Target, an ABM domain-containing protein from Bacillaceae: MIRVVAKGRLKPGVRVEDYVILAKELVAETRKEKGCLSYALHEEINDPAILTMIEEWVNEEALEQHNQSVHVLKIVPELRKLRESIEVNIYREVN

Starting nanobody: EVQLVESGGGLVQPGGSLRLSCAASGFTLSFLNMSWVRQAPGKGLEWIGTIYLYGDIDYNPSLKSLVTISRDNSKNTLYLQMNSLRAEDTATYYCAATETDRNPSDVSNLDYWGQGTTVTVSS

This is the structural model for those sequences.
Amino acid sequence: MIRVVAKGRLKPGVRVEDYVILAKELVAETRKEKGCLSYALHEEINDPAILTMIEEWVNEEALEQHNQSVHVLKIVPELRKLRESIEVNIYREVN
Amino acid sequence: EVQLVESGGGLVQPGGSLRLSCAASGFTLSFLNMSWVRQAPGKGLEWIGTIYLYGDIDYNPSLKSLVTISRDNSKNTLYLQMNSLRAEDTATYYCAATETDRNPSDVSNLDYWGQGTTVTVSS
């Protein structure tokens, strides 16, 4: 099982609603993927400019297939235009 | 541990072509943003381009017509194809990686660096 935390910061002046519309389309398509266990957009409680995707995947291959999917290749470049940066951290559970 | 090892450098004649490789170990390179950067003798670092973990690519506009960045996920390897090489392309070429996509043209944002491979363009 692989967990992903993709923490994004919106550009100054970007409307949160514009980002959320695109991100919800990404969520809807991603949840159809066989290897997707969980995929949800979150807002930081104290900073509305911070929007984070928290994800669970069955394995690294599923995550790699997701990163090459049509919906990612279509939508992620548009999301990048709206954010100042994103930091993506990828985890395995420590047993 | 994250390791990046460049190879493929050497002497090439003006007008020639060269493909550089960057072998990654200690991580899956398609899970990081990967960049090529060069440094000519006596000059500063010059960003060449970045392939993002999602597969899209940004290039330095002044170099875009001369270079192509690609990766082979099955070999965990990043490539830089250079064509129509000129004497001013003589440099040490580095691959670098970061977990953030914050302005990759600012090389101070790059966290992991290889040791570089030297390309000399000379007749």

All structures and binding effects described here were predicted by a model, not measured in experiments.

## Design 1: Y54M, T100G

The predicted effect of Y54M in CDR2 and T100G in CDR3 on affinity was detrimental. Neither this design nor the starting nanobody could be placed reliably on the target, so no contacts explained the result. The start remained the baseline.

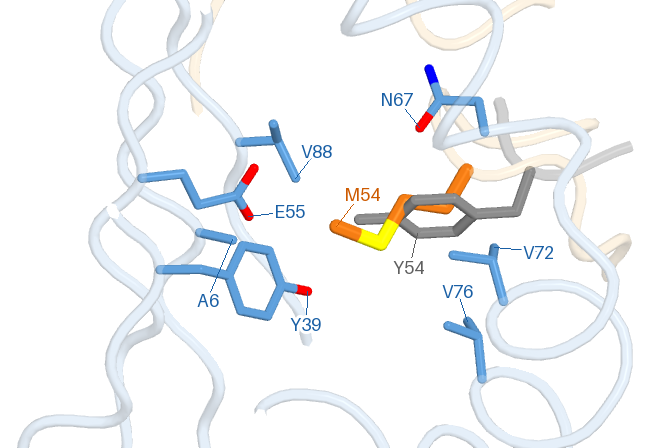
Y54M, with the old side chain in gray, the new in orange, and target residues including Asn67, Val72 and Val76 in blue. In every panel, a dashed line is a polar contact in that particular model; a bond that most other predictions lack is treated as absent in the text.

## Design 2: Y54F, R102G

The Y54F and R102G mutations reduced predicted affinity. They removed a hydroxyl from CDR2 and a positive charge from CDR3, but the binding mode stayed uncertain, leaving the cause unknown.

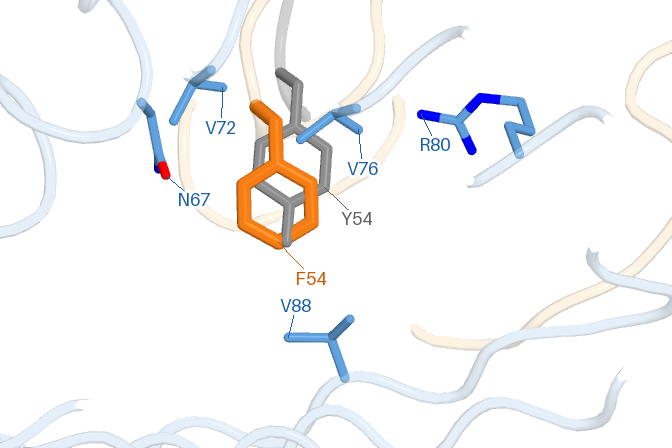
Y54F with target Asn67, Val72, Val76, Arg80 and Val88.

## Design 3: Y54L, D56E

Once Y54L and D56E were made in CDR2, the modelled grip was looser than the baseline's. Again, there was no dependable structure to interpret.

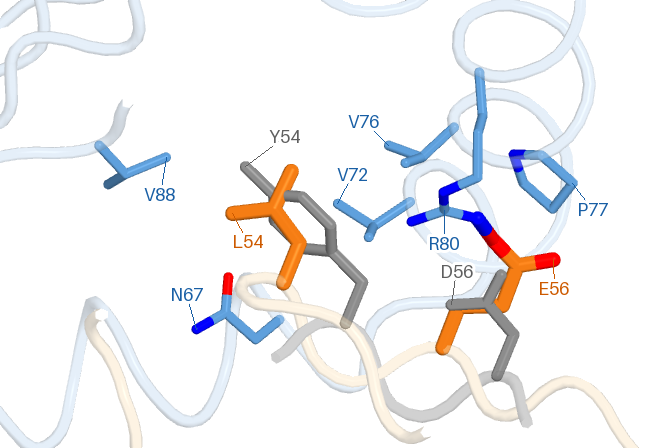
Y54L and D56E with target Asn67, Val72, Val76, Pro77 and Arg80.

## Design 4: D56E, E99N

When D56E and E99N were introduced, predicted binding improved greatly, and this design became the baseline. A well-defined complex emerged, with binder Glu56 resting against target Pro77 and forming a salt bridge to Arg80. In CDR3, Asn99 paired backbone to backbone with target strand residue Val88 and hydrogen-bonded to Asn89.

The longer acid at 56 may have reached Arg80 more easily, while a neutral residue at 99 may have avoided repulsion from target Glu87. Neither mutation was tested alone.

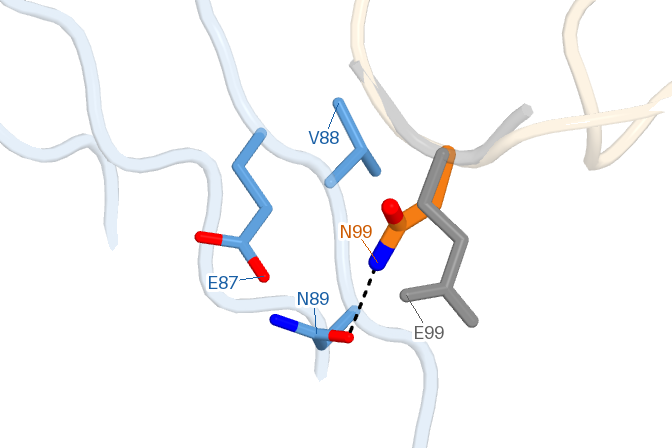
E99N with target Glu87, Val88 and Asn89.

## Design 5: L53I, D58E

With L53I and D58E, the binder was expected to bind about as tightly, and the baseline was kept. In CDR2, Ile53 lay against target Val88 as leucine had, and Glu58 preserved the salt bridge to target Arg80. Both positions appeared to tolerate a change of shape that kept their chemistry.

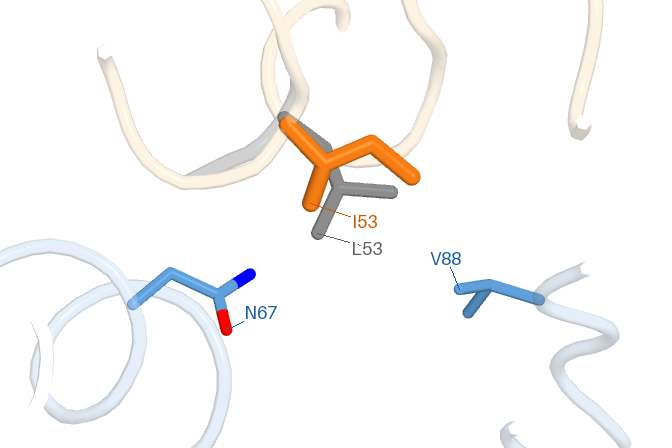
L53I with target Asn67 and Val88.

## Design 6: L53T, Y54L

L53T with Y54L gave a poorer predicted binder than the baseline. The smaller, more polar Thr53 lost leucine's contact with target Val88, while Leu54 still met target Asn67, Val72 and Val76, as tyrosine had. Binder Asn99 gained packing against Val88, but Glu56 slipped away from target Pro77. Less buried hydrophobic surface may have caused the decline.

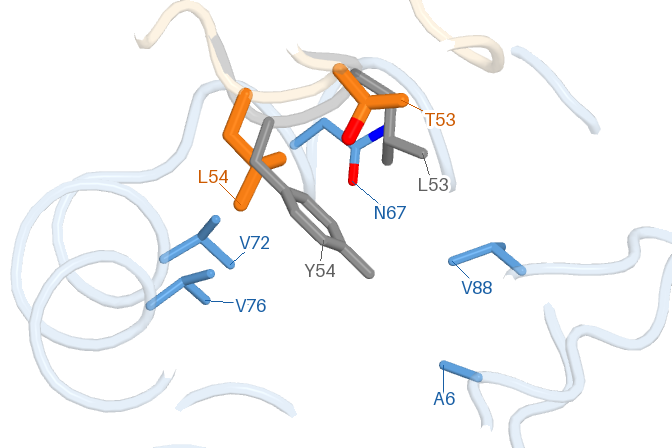
Y54L and L53T with target Asn67, Val72, Val76 and Val88.

## Design 7: T28K, N99K

Essentially no effect on affinity was expected from T28K and N99K, and neither was retained. In CDR1, Thr28 had hydrogen-bonded to target Glu60 and leaned on Glu64, whereas Lys28 leaned on Glu60 and formed a salt bridge with Glu64. Binder Lys99 kept the bonds to target Val88 and Asn89. The added positive charges brought no apparent net benefit.

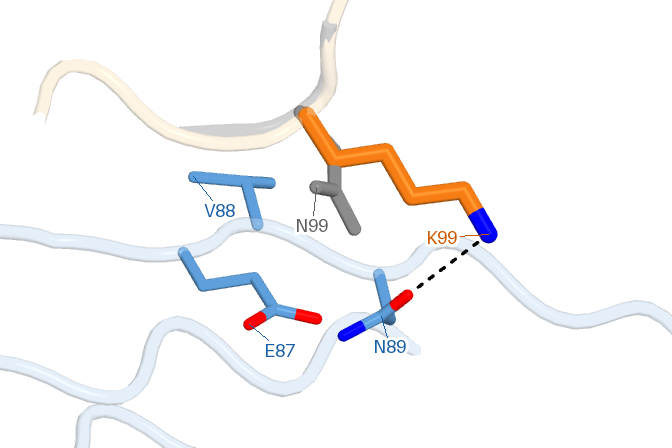
N99K with target Glu87, Val88 and Asn89.

## Design 8: D101Y, R102L

The D101Y and R102L mutations sharply reduced predicted affinity. In the baseline's CDR3, Asp101 formed a salt bridge with target Arg80 and hydrogen-bonded to the backbone of Ile86, while binder Arg102 touched target Ser85. The mutant had no reliable placement, plausibly because the aspartate had anchored the loop to both helix and strand.

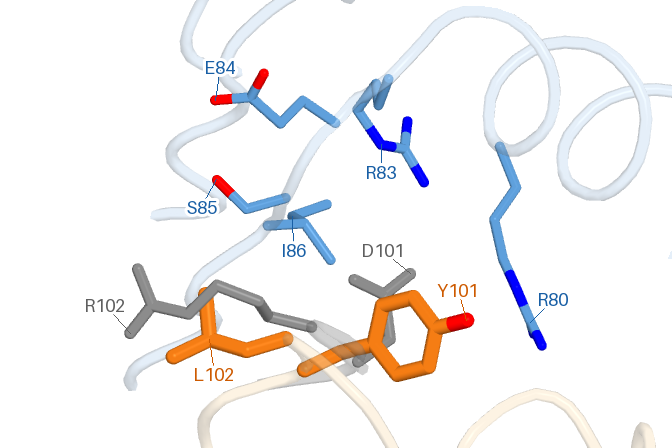
D101Y and R102L with target Arg80, Glu84, Ser85 and Ile86.

## Design 9: Y54H, N99D

Once Y54H and N99D were made, the binder was predicted to hold the target more loosely. His54 kept tyrosine's packing partners and added a hydrogen bond to target Asn67. Binder Asp99 retained its strand bonds but brought a negative charge up against target Glu87. That repulsion, or the smaller ring at 54, may have outweighed the new bond.

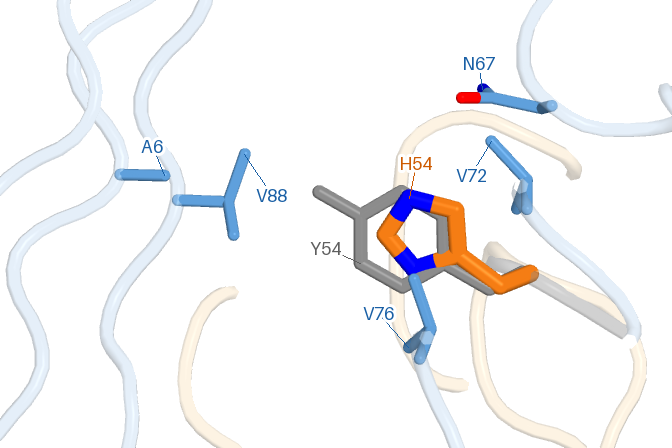
Y54H with target Asn67, Val72 and Val76.

## Design 10: T28S, R102W

When T28S and R102W were introduced, computed binding declined. Binder Ser28 hydrogen-bonded to target Glu64, giving up threonine's packing there and its bond to Glu60. Binder Trp102 reached target Glu84 as well as Ser85. Losing the methyl at 28, or trading a positive charge for a large ring beside an acid, could have been responsible.

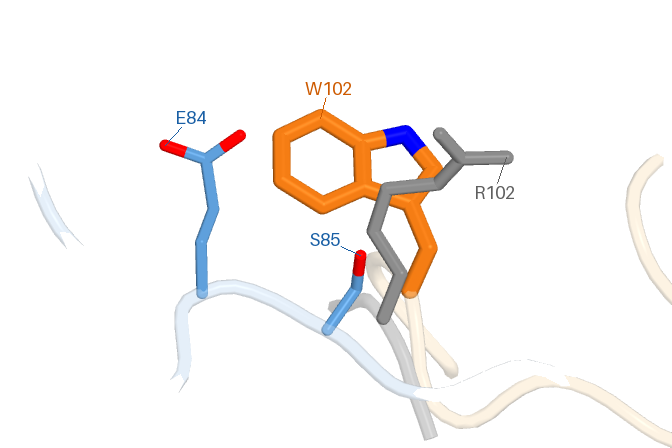
R102W with target Glu84 and Ser85.

## Design 11: Y52L, V107P

With Y52L and V107P, the binder was expected to bind more tightly, and both mutations entered the baseline. Leu52 in CDR2 sat against target Arg80, as tyrosine had, and position 107 in CDR3 made no lasting contact before or after. Binder Thr100 and Asp101 gained packing against target Glu87 and Ser85, respectively. Proline may have steadied CDR3, or leucine may have fitted Arg80 better.

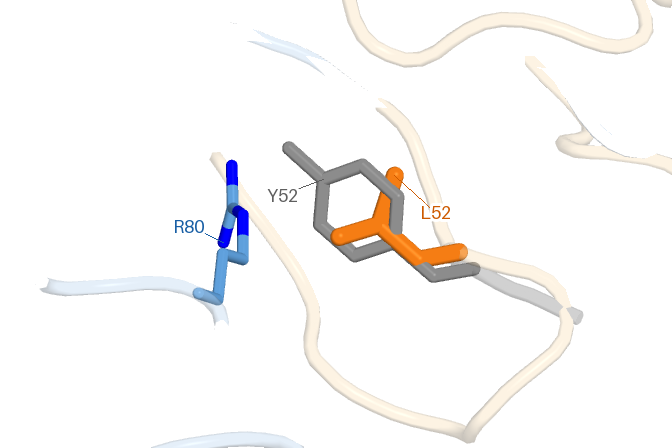
Y52L with target Arg80.

## Design 12: F31M, D101I

F31M with D101I gave a far poorer predicted binder than the baseline. Phe31 in CDR1 had nestled among target Glu60, Leu63, Glu64 and Ile90, while binder Asp101 held target Arg80 and the Ile86 backbone. With both the ring and the acid gone, the complex was no longer well defined, and either loss could have mattered.

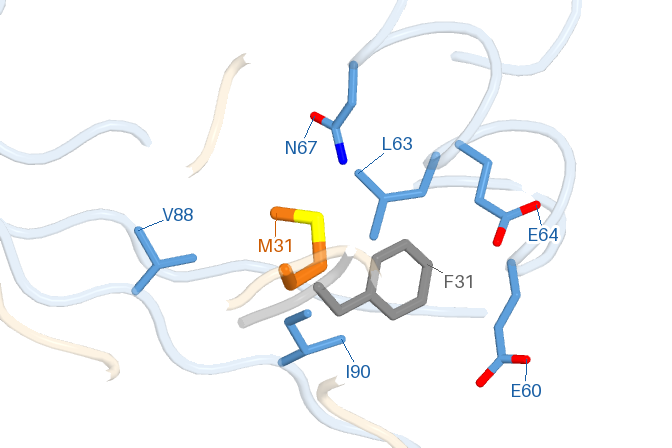
F31M with target Glu60, Leu63, Glu64 and Ile90.

## Design 13: S30H, Y54R

The computed effect of S30H and Y54R on affinity was detrimental. His30 in CDR1 kept serine's hydrogen bond to target Glu64 and added packing there. Binder Arg54 gained a salt bridge to target Glu55 and a hydrogen bond to Asn67. However, binder Thr28 lost its bond to target Glu60, and Phe31 its contact with target Glu64, suggesting that the gains came at the expense of CDR1's fit.

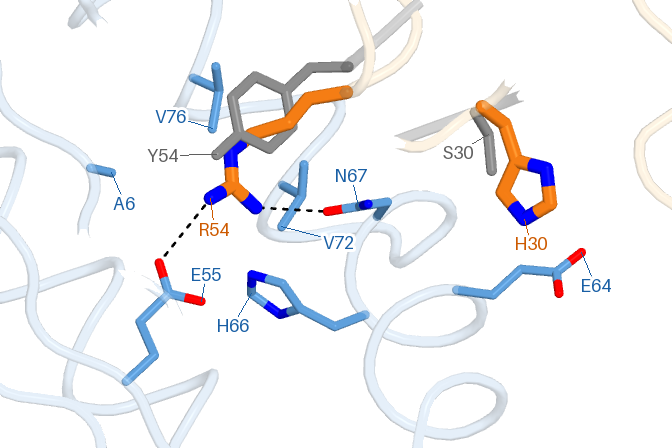
Y54R and S30H with target Glu55, Glu64, Asn67, Val72 and Val76.

## Design 14: T100S, P104L

The T100S and P104L mutations in CDR3 enhanced predicted affinity and joined the baseline. Ser100 stayed against target Glu87 but lost threonine's hydrogen bond to the Ile86 backbone, while binder Asn99 gained one to the backbone of target Val88. Neither residue at 104 engaged the target consistently. The loop may have settled better along the strand, though the contacts did not clearly explain the gain.

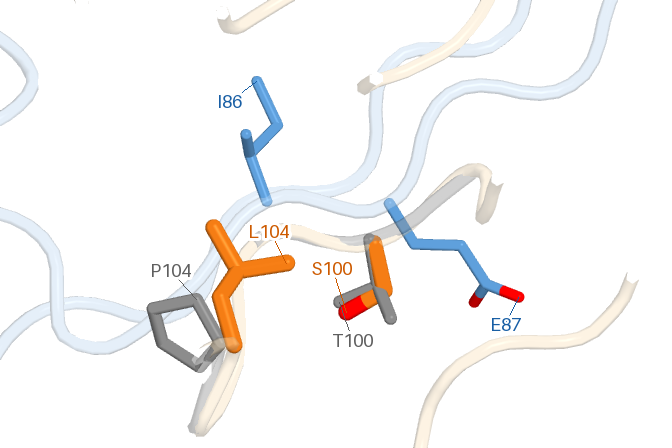
T100S and P104L with target Ile86 and Glu87.

## Design 15: L52Q, Y54I

Once L52Q and Y54I were made, the modelled grip was far looser than the baseline's. Binder Gln52 only grazed target Arg80, and Asp101 lost its salt bridge to that residue. Binder Ile54 kept tyrosine's partners and added target Pro77. Weaker support around Arg80 was a plausible cause, although the missing ring may also have contributed.

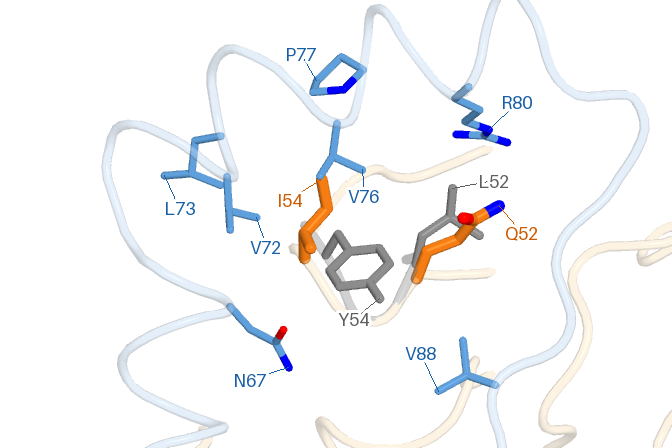
Y54I and L52Q with target Asn67, Val72, Val76, Pro77 and Arg80.

## Design 16: Y54M, D101W

When Y54M and D101W were introduced, predicted binding declined steeply. Met54 left target Val72 and Val76, merely brushing Asn67 and Val88. Binder Trp101 lay along target Ile86, Glu87 and Val88 and bonded to the Val88 backbone, abandoning aspartate's bonds to Arg80 and Ile86. Binder Asn99 lost its bonds to Val88, and Leu52 its contact with Arg80, suggesting that the bulky ring had shifted the interface.

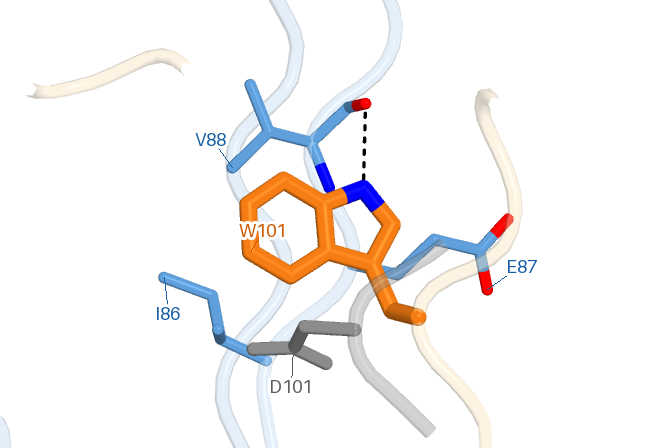
D101W with target Ile86, Glu87 and Val88, the old binder superimposed on the new pose.

## Design 17: Y54R, E56S

With Y54R and E56S, the binder was expected to bind less tightly. Arg54 again formed a salt bridge with target Glu55, but here lost contact with Asn67. Binder Ser56 scarcely reached target Pro77 and Arg80, and Asn99 lost a hydrogen bond to target Val88. The new salt bridge apparently could not offset these losses.

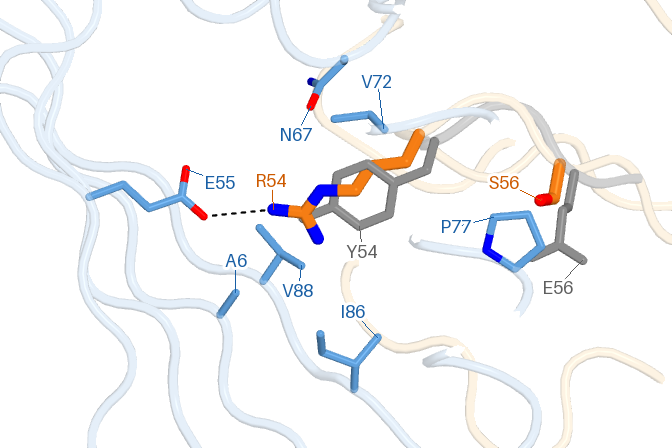
Y54R and E56S with target Glu55, Asn67, Val72 and Pro77.

## Final design and target preferences

Design 14 was best overall, with far stronger predicted binding than the start. It carried Y52L, D56E, E99N, T100S, P104L and V107P.

Final sequence: EVQLVESGGGLVQPGGSLRLSCAASGFTLSFLNMSWVRQAPGKGLEWIGTILLYGEIDYNPSLKSLVTISRDNSKNTLYLQMNSLRAEDTATYYCAATNSDRNLSDPSNLDYWGQGTTVTVSS

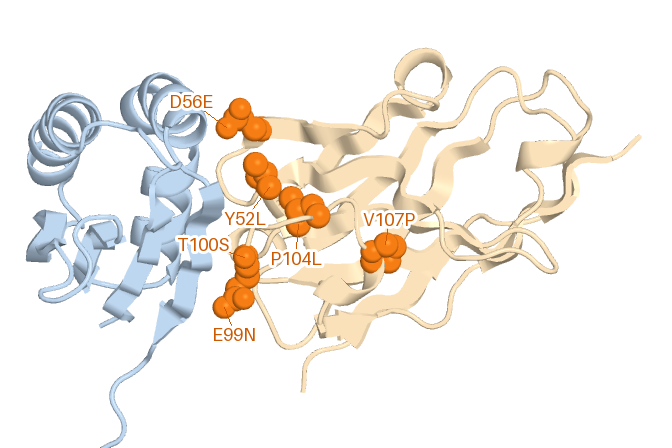
The final complex, with the target in pale blue, the binder in pale orange and side chains that differ from the start as orange spheres.

Because mutations came in pairs, preferences at single positions remained inferences. The predictions favored surrounding target Arg80 with acids at binder positions 56, 58 and 101, supported by leucine at 52. Every design that replaced Asp101 with a larger, uncharged residue fared far worse.

Along the target strand from Ser85 to Asn89, they favored backbone pairing through binder positions 99 and 101, with a small serine between them and Arg102 retained. Asparagine suited position 99 and lysine was tolerated, whereas acids appeared unfavorable beside target Glu87. Binder Leu104 and Pro107 accompanied gains without steady contacts of their own.

Elsewhere, they favored binder Phe31 against target Leu63 and Ile90, leucine or isoleucine at 53 against target Val88, and Thr28 and Ser30 as small hydrogen-bonding partners for target Glu60 and Glu64. Tyrosine was preferred at 54, against target Asn67, Val72 and Val76, as every design that replaced it fared worse. Overall, the predictions argued against adding contacts at the cost of this packing, the strand pairing or the salt bridges to Arg80.